# Reading substitutions in a minibinder for a Spo0A-family domain

The target is a Spo0A C-terminal domain-containing protein from Eubacteriales. The site is a largely helical surface with adjoining loops, where nonpolar side chains lie among polar and charged ones.

Target sequence: MMTNKIYGLLSSLGITANYAGFFYVADAVSMAFSDTGNLLLVTKRLYPQIAKRYNTSAKNVERNIRTIINVAWENNPQLLVDLAQNPLPCKPTPSEFIAILTISLLHSESA

Starting binder, 63 residues: DSDDFARNLKRLFRSSKGGKSRGDIIDIIFDIIDYAENNDDDEEVEEELIKFIVEALKEFRKQ

A model of the two together, with the target as the first chain:
């Protein structure tokens, strides 16, 4: 369902399932797509749930998501700008990154 | 100051009368997200900001 579209976006950014952050971002985006209020306070609301699911810490979740963002920014920063539908003057934060992906998917579903 | 922030954002969004571009709506959403991640607001303010995010995304999808 939505999971395959999320995986496709991550793949286009050069992110593969070899990264732990691949699954963390996919879960975060899925939660935010299902309930867009989850875009607020990602650190406070989403990270603990993801950490519990993968038997790890919220700090580790954030670290691995930051790694994903570094890879994506290095491989295809223009795609991130295109997905954001807005200029990105610098590398997005984890919360901004999750919002970019979620908003992109919400936009494509409304077509 | 968090109550003032939320009220100011609602006023700004409402005053646009639907003349906001999609880029403008995205800017507002990022400002709210970044604000909330850097501030420790009470639950009432957080719930108001959540409602505002949902409304902003609803307006974005109309564009």
């Amino acid at each position: 369902m939505m999971t395959n579209k999320i995986y496709g976006l991550l793949s286009s950014l050069g992110i593969t399932a070899n990264y732990a952050g691949f699954f963390y971002v996919a879960d975060a985006v899925s939660m935010a797509f299902s309930d867009t209020g989850n875009l607020l306070l990602v650190t406070k609301r989403l990270y603990p749930q993801i950490a519990k699911r993968y038997n790890t810490s919220a700090k580790n979740v954030e670290r691995n998501i930051r790694t994903i963002i570094n890879v994506a920014w290095e491989n295809n920063p223009q795609l991130l700008v295109d997905l954001a539908q807005n200029p990105l003057p610098c590398k997005p934060t984890p919360s901004e990154f999750i919002a970019i992906l979620t908003i992109s998917l919400l936009h494509s579903e409304s077509a | 100051d968090s109550d003032d922030f939320a009220r100011n954002l609602k006023r700004l969004f409402r005053s646009s009368k639907g003349g906001k571009s999609r880029g403008d709506i995205i800017d507002i959403i990022f400002d709210i997200i970044d604000y909330a991640e850097n501030n420790d607001d009470d639950e009432e303010v957080e719930e108001e900001l959540i409602k505002f995010i949902v409304e902003a995304l609803k307006e974005f999808r109309k564009q």

All structures and binding outcomes here are computational estimates, and none has been measured.

The binder meets the target through its second and third helices. Every substitution is in the binder, and each variant is built from and compared with the best design so far, initially the starting sequence. A variant's substitutions are kept only if it comes out ahead.

## R22Y, I50Y and F60A

What happens when two positions gain a ring and another loses one?

Prediction: The modelled interaction gets weaker. Binder Tyr22 trades arginine's hydrogen bond to target His107 for packing there and on Gln85 and Ile103. Binder Tyr50 hydrogen-bonds to target Asp35 but gives up contact with Leu40. Binder Ala60 only grazes target His107, where phenylalanine also covered Gln85 and Ile103. The lost nonpolar packing may outweigh the gains.

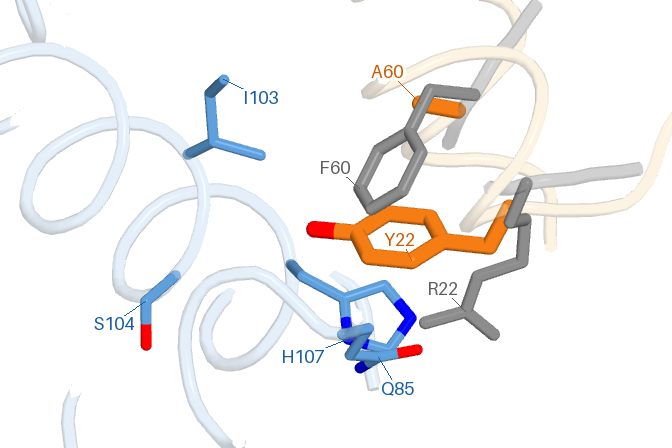
R22Y and F60A, with old side chains in gray, new ones in orange and target Gln85, Ile103, Ser104 and His107 in blue. Here and below, any dashes link polar atoms that lie close in one sampled model; the text follows the consensus of the predictions, so the two can differ.

## R22E, D40N and F60M

How do a charge reversal, a neutralized loop residue and a methionine fare together?

Prediction: Predicted affinity decreases sharply, and no reliable complex emerges. Glutamate cannot donate the hydrogen bond that binder Arg22 gave target His107, and methionine lacks the flat face of binder Phe60. Either could matter, while binder Asp40 only brushed target Lys44.

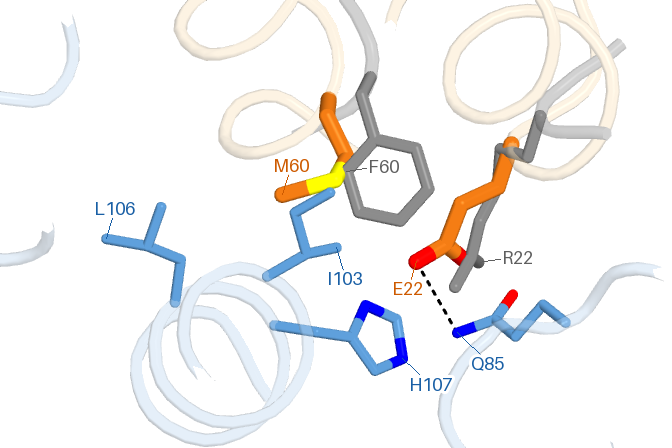
F60M and R22E near target Gln85, Ile103, Leu106 and His107.

## I26W, D27Y and E46W

What do three added aromatic rings do?

Prediction: The predicted effect is strongly negative, leaving the binder's placement uncertain. Binder Ile26 rested on target Asn86 and Ile103, binder Asp27 hydrogen-bonded to that asparagine, and binder Glu46 formed a salt bridge with target Lys44. The rings may crowd the surface, and tryptophan cannot replace the charge pairing.

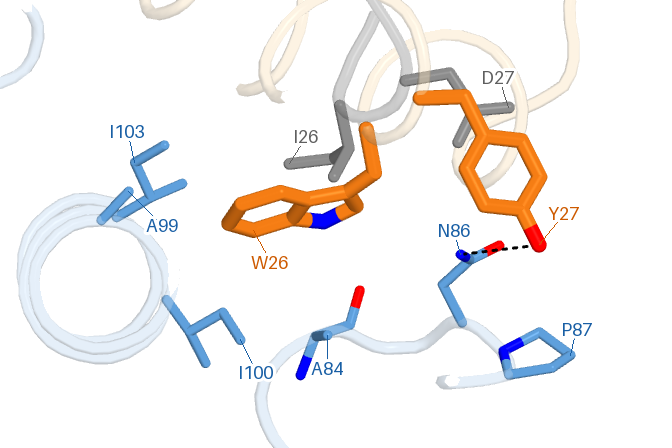
I26W and D27Y near target Ala84, Asn86, Ile100 and Ile103.

## E37L, L49V and L57I

What follows when an acid becomes leucine and two leucines become beta-branched?

Prediction: This variant comes out far behind in the prediction, without a dependable pose. Leucine cannot reproduce binder Glu37's hydrogen bonds to target Val42, Thr43 and Ser95. Branching near the backbone may also disturb the fit of binder position 49 on target Leu40, and of position 57 on target Thr36, Ile103 and Leu106.

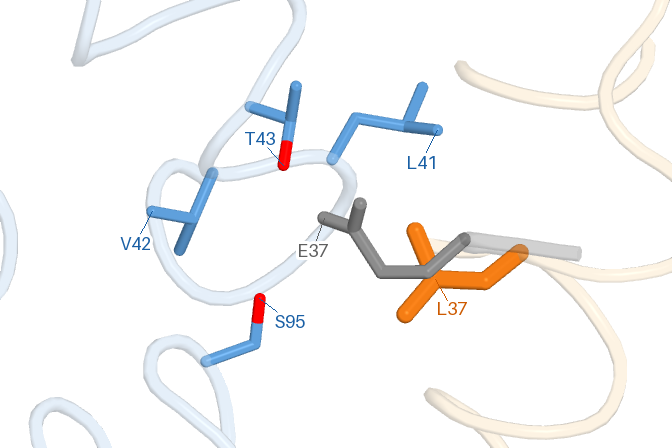
E37L near target Leu41, Val42, Thr43 and Ser95, with the variant laid onto the earlier design's pose.

## I26P, E37Q and I53V

How does the binder respond to a proline, an amide and a shorter side chain?

Prediction: The modelled interaction gets much weaker, and its geometry is unresolved. Proline lacks a backbone hydrogen-bond donor and may distort helix 2 beside target Ile103. Binder Gln37 loses glutamate's charge, and binder Val53 has less reach toward target Leu40. Their contributions cannot be separated.

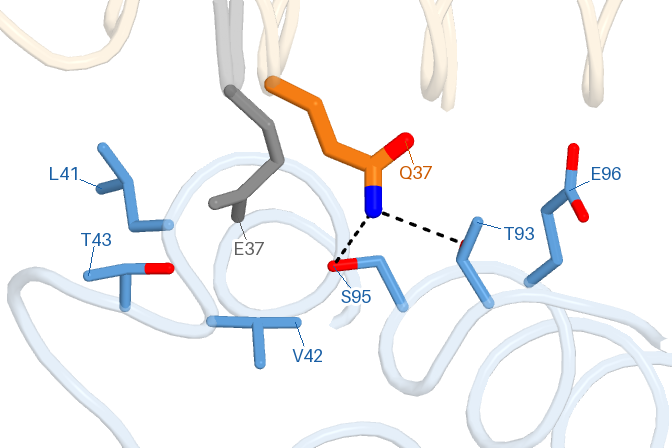
E37Q near target Val42, Thr43, Ser95 and Glu96.

## I25S

What does a small polar residue do at this helix 2 position?

Prediction: Predicted affinity decreases. Neither side chain steadily touches the target, so the effect appears indirect. Binder Ile33 loses packing on target Leu39 and Ser95, and binder Glu37 on that serine, although binder Ile53 picks up target Leu39. Isoleucine may help support the binder's own fold.

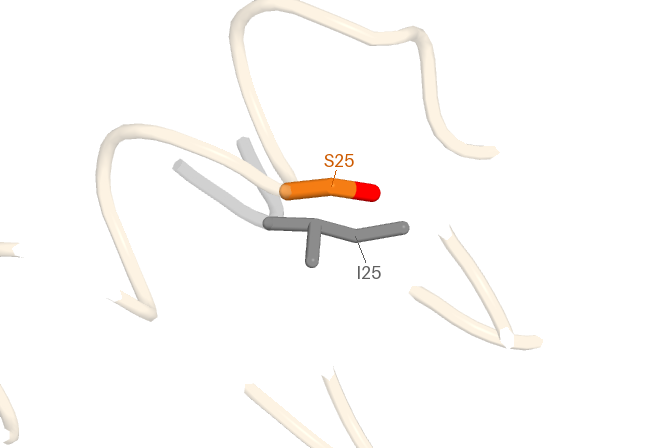
I25S, with no target residue close enough to draw.

## F60Y

What difference does one hydroxyl group make?

Prediction: Predicted affinity is essentially unchanged. Binder Tyr60 keeps the ring's packing on target Ile103 and His107, and hydrogen-bonds to target Gln85 instead of packing on it. That bond may merely replace one with water. Binder Phe60 stays.

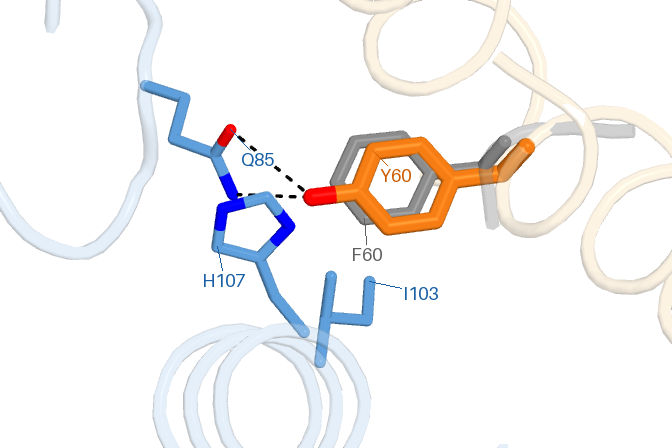
F60Y near target Gln85, Ile103 and His107.

## I33W, I50H and V54S

What comes of replacing three aliphatic residues with two rings and a serine?

Prediction: The predicted effect is heavily negative, with no trustworthy binding arrangement. Tryptophan may be too large where binder Ile33 met target Leu39 and Ser95. Histidine brings polarity to binder Ile50's contact with target Gly37 and Leu40. Binder Val54 had little contact to lose.

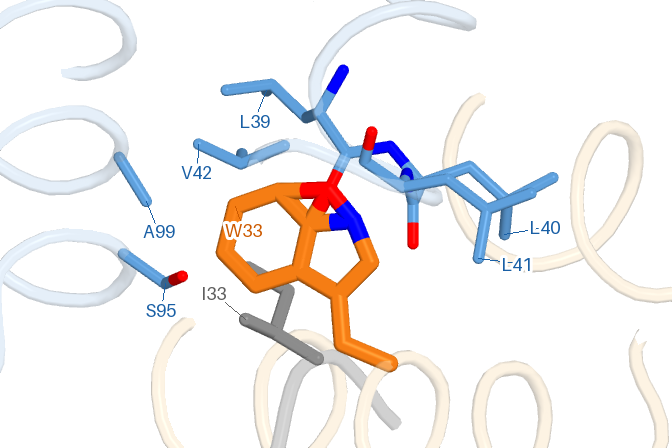
I33W near target Leu39, Leu40, Ser95 and Ala99.

## I26V, I33V and I53N

How does the design fare with three isoleucines exchanged?

Prediction: Predicted affinity decreases greatly, and the binder finds no convincing position. Each valine removes a carbon, at binder position 26 beside target Ile103 and at position 33 beside target Leu39. Binder Asn53 puts a polar amide where isoleucine met target Leu40. Together they probably erode the hydrophobic contact.

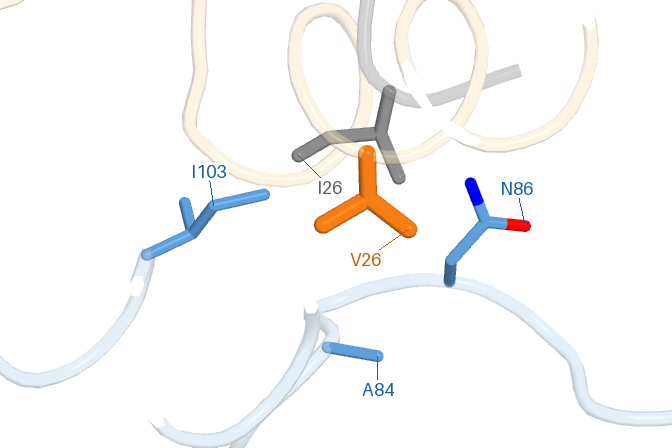
I26V near target Ala84, Asn86 and Ile103.

## S16V, R22Q and I29V

What do two valines and a glutamine bring?

Prediction: The modelled interaction gets stronger, making this the best design so far. Binder Gln22 gives up target His107, hydrogen-bonds to the backbone of target Leu83 and packs on Gln85 and Ser104. Binder Val29 settles on target Ile103, which isoleucine only grazed, while loop position 16 stays off the interface.

Elsewhere, binder Gly23 gains a backbone hydrogen bond to target Asn86, and binder Ile26 reaches target Ala84 and Ile100. Binder Asp34 no longer sits near the like-charged target Glu96, though some packing on target Leu39 and Leu40 is lost. Helix 2 seems to reseat, but no single substitution can be credited.

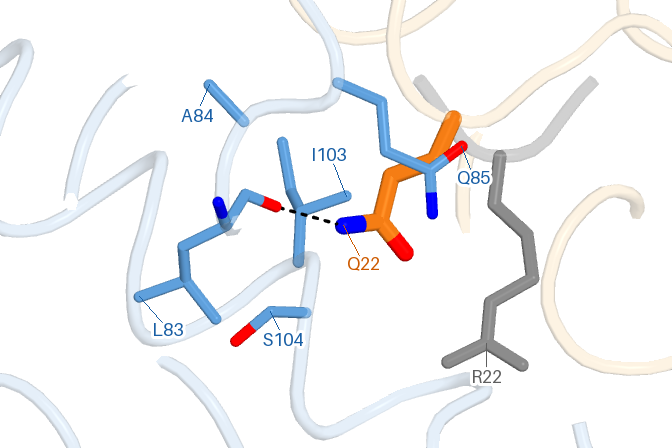
R22Q near target Leu83, Gln85 and Ser104, with the old binder laid onto the new pose.

## I33A, E46R and F60Q

Where do an alanine, a charge reversal and a glutamine leave the design?

Prediction: It comes out well behind in the prediction, with no credible complex. Binder Arg46 would put a positive charge beside target Lys44, glutamate's former partner. Binder Ala33 offers less surface to target Leu40, and binder Gln60 removes the ring from target Ile103 and His107.

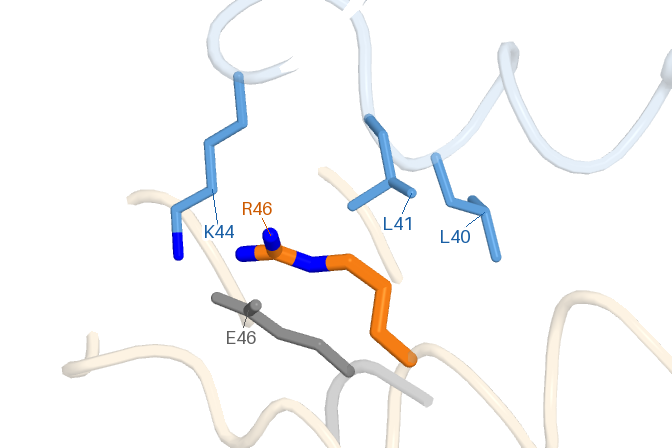
E46R near target Leu40, Leu41 and Lys44.

## Y35I

What happens when a helix 2 tyrosine becomes isoleucine?

Prediction: Predicted affinity increases, and Y35I is carried forward. Neither residue makes steady contact with the target, yet binder Ile25 and Leu57 both gain packing on target Ile103. The substitution may adjust how the binder's helices sit together, though its own contacts offer no explanation.

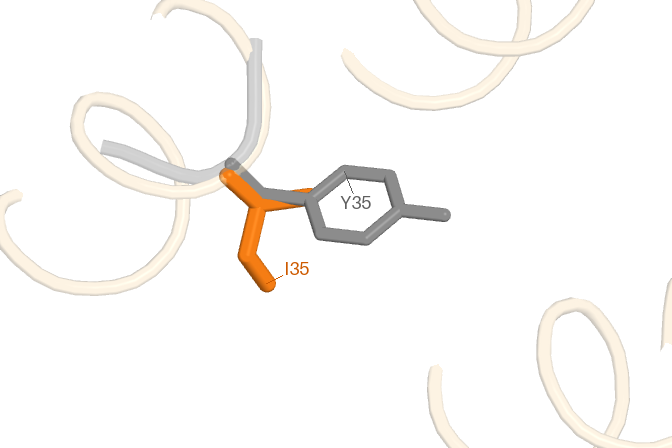
Y35I, with no target residue close enough to draw.

## A36V

What do two extra carbons do here?

Prediction: The modelled interaction holds about level. Binder position 36 only brushes target Leu40 with either side chain, so the added bulk apparently buries little. Alanine stays.

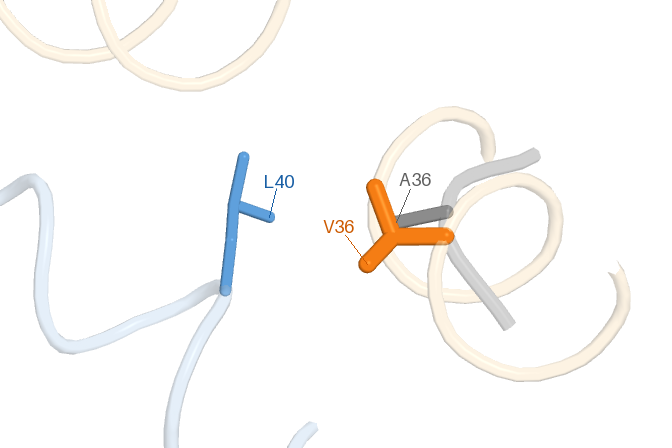
A36V beside target Leu40.

## G23L, F30A and I33N

How does it go when helix 2 gains bulk at one position and loses nonpolar surface at two?

Prediction: The modelled interaction gets far weaker, and no pose is well supported. Leucine may obstruct binder Gly23's backbone approach to target Asn86. Alanine removes binder Phe30's broad contact with target Leu88, Glu96 and Ile100, and binder Asn33 seems a poor partner for target Leu40.

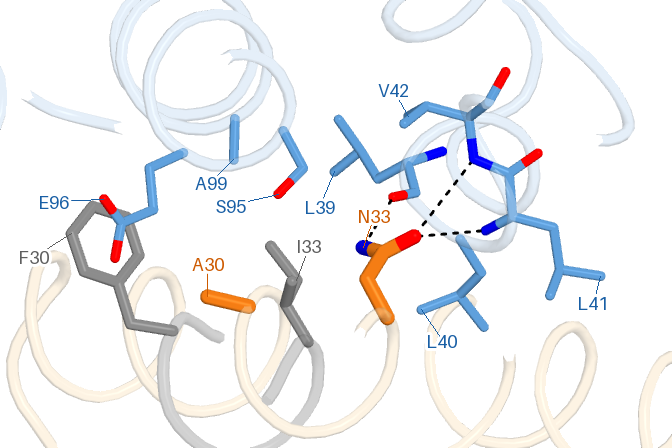
I33N and F30A near target Leu39, Leu40, Ser95 and Glu96.

## E46Y, L49K and V54I

What results from these three changes along helix 3?

Prediction: The predicted effect is negative. Binder Tyr46 loses the salt bridge to target Lys44, and binder Lys49 loses leucine's light touch on target Leu40. Binder Ile54 does pack on target Gly37. Other contacts shift both ways, including the loss of binder Asp27's bond to target Asn86. The missing polar contacts plausibly outweigh the gains.

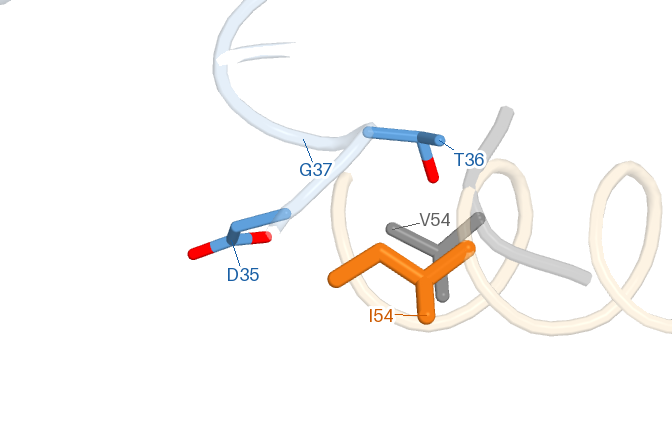
V54I near target Asp35, Thr36 and Gly37.

## Q22S, E37K and I50W

How do a shorter polar residue, a lysine and a tryptophan combine?

Prediction: Predicted affinity decreases steeply, and the docking becomes uncertain. Serine may be too short for binder Gln22's bond to the target Leu83 backbone. Tryptophan may not fit where binder Ile50 met target Leu40 and Leu41. Binder Glu37 only grazed target Ser95 by this stage, so the role of its charge reversal is unclear.

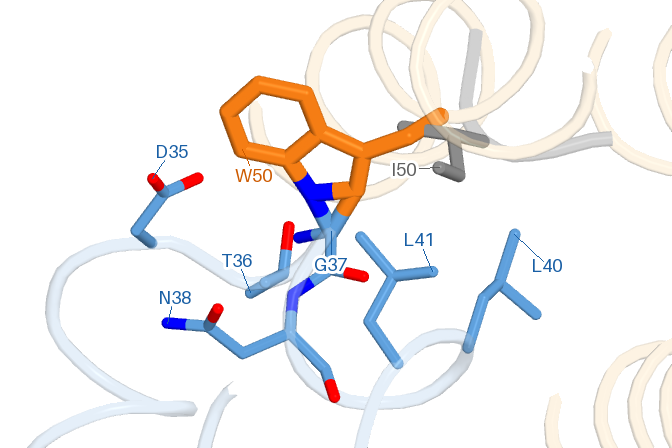
I50W near target Gly37, Leu40 and Leu41.

## I26M, I50T and Q63I

What happens when two isoleucines go and one appears at the chain's end?

Prediction: The variant comes out behind in the prediction. Binder Met26 keeps the contacts with target Ala84, Ile100 and Ile103, and position 63 loses only a glancing touch on target His107. Binder Thr50 hydrogen-bonds to target Arg45 but abandons target Leu40 and Leu41, which is the likeliest cost.

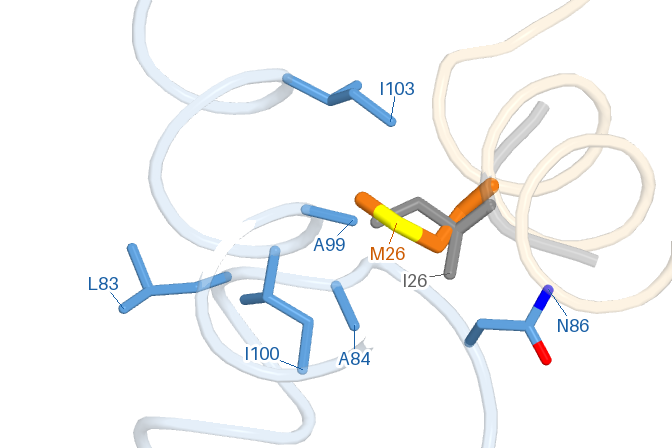
I26M near target Ala84, Ile100 and Ile103.

## K20I, I53M and V54T

What do a loop isoleucine and two neighboring changes in helix 3 do?

Prediction: The predicted effect is positive, and all three are kept. Binder Met53 spreads across target Gly37, Leu39 and Leu40, whereas isoleucine met Thr36 and Leu40. Binder Thr54 only skims the target, position 20 has no steady contact, and binder Ile25 loses target Ile103. Methionine's flexible reach is a plausible contributor, though it is not tested alone.

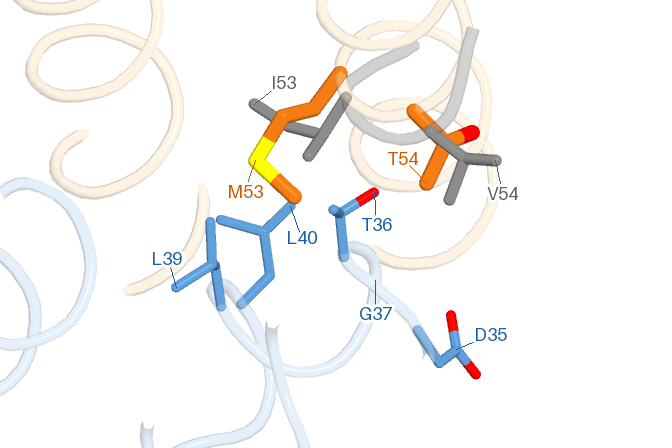
I53M and V54T near target Thr36, Gly37, Leu39 and Leu40.

## F60Y

How does tyrosine fare on this changed background?

Prediction: The variant comes out roughly even in the prediction, so binder Phe60 stays. Tyrosine keeps the packing on target His107, adds Leu106 and gains a backbone hydrogen bond to the histidine. Meanwhile binder Gln22 gains target Ser104 and binder Ile26 loses target Asn86. The extra contacts bring no clear predicted benefit.

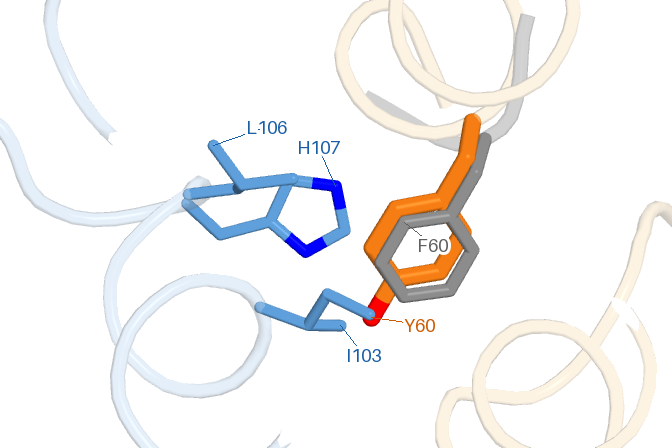
F60Y near target Ile103, Leu106 and His107.

## The final design

The best design carries S16V, K20I, R22Q, I29V, Y35I, I53M and V54T. Its modelled interaction is far stronger than that of the starting binder, and its interface is predicted with confidence.

Final sequence: DSDDFARNLKRLFRSVKGGISQGDIIDIVFDIIDIAENNDDDEEVEEELIKFMTEALKEFRKQ

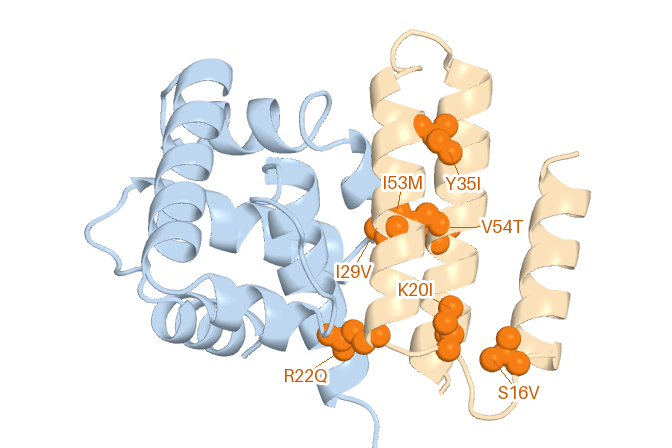
The whole final complex, with the target in pale blue, the binder in pale orange and side chains that differ from the start as orange spheres.

## What this target wants from a binder

The predictions favor nonpolar coverage of two patches. Around target Leu39, Leu40 and Leu41, binder Ile33, Ile50 and Met53 supply medium-sized hydrophobic side chains, supported by Ile32 and Ala36. Around target Ile100, Ile103 and Leu106, binder Ile26, Val29 and Leu57 supply aliphatic packing and Phe30 a broad ring. Binder position 60 takes phenylalanine or tyrosine about equally well against target His107.

Polar partners border these patches. The favored design pairs binder Gln22 with the target Leu83 backbone, binder Gly23 and Asp27 with target Asn86, binder Glu37 with target Ser95, and binder Glu46 with target Lys44. Positions with little direct contact count too: the predictions prefer isoleucine over serine at binder position 25 and over tyrosine at 35.

They disfavor variants that put tryptophan or polar residues at the aliphatic contacts, place proline in helix 2, remove the ring at binder position 30 or 60, or replace the acid at 37 or 46. These changes are all tested in groups, so each individual warning remains an inference.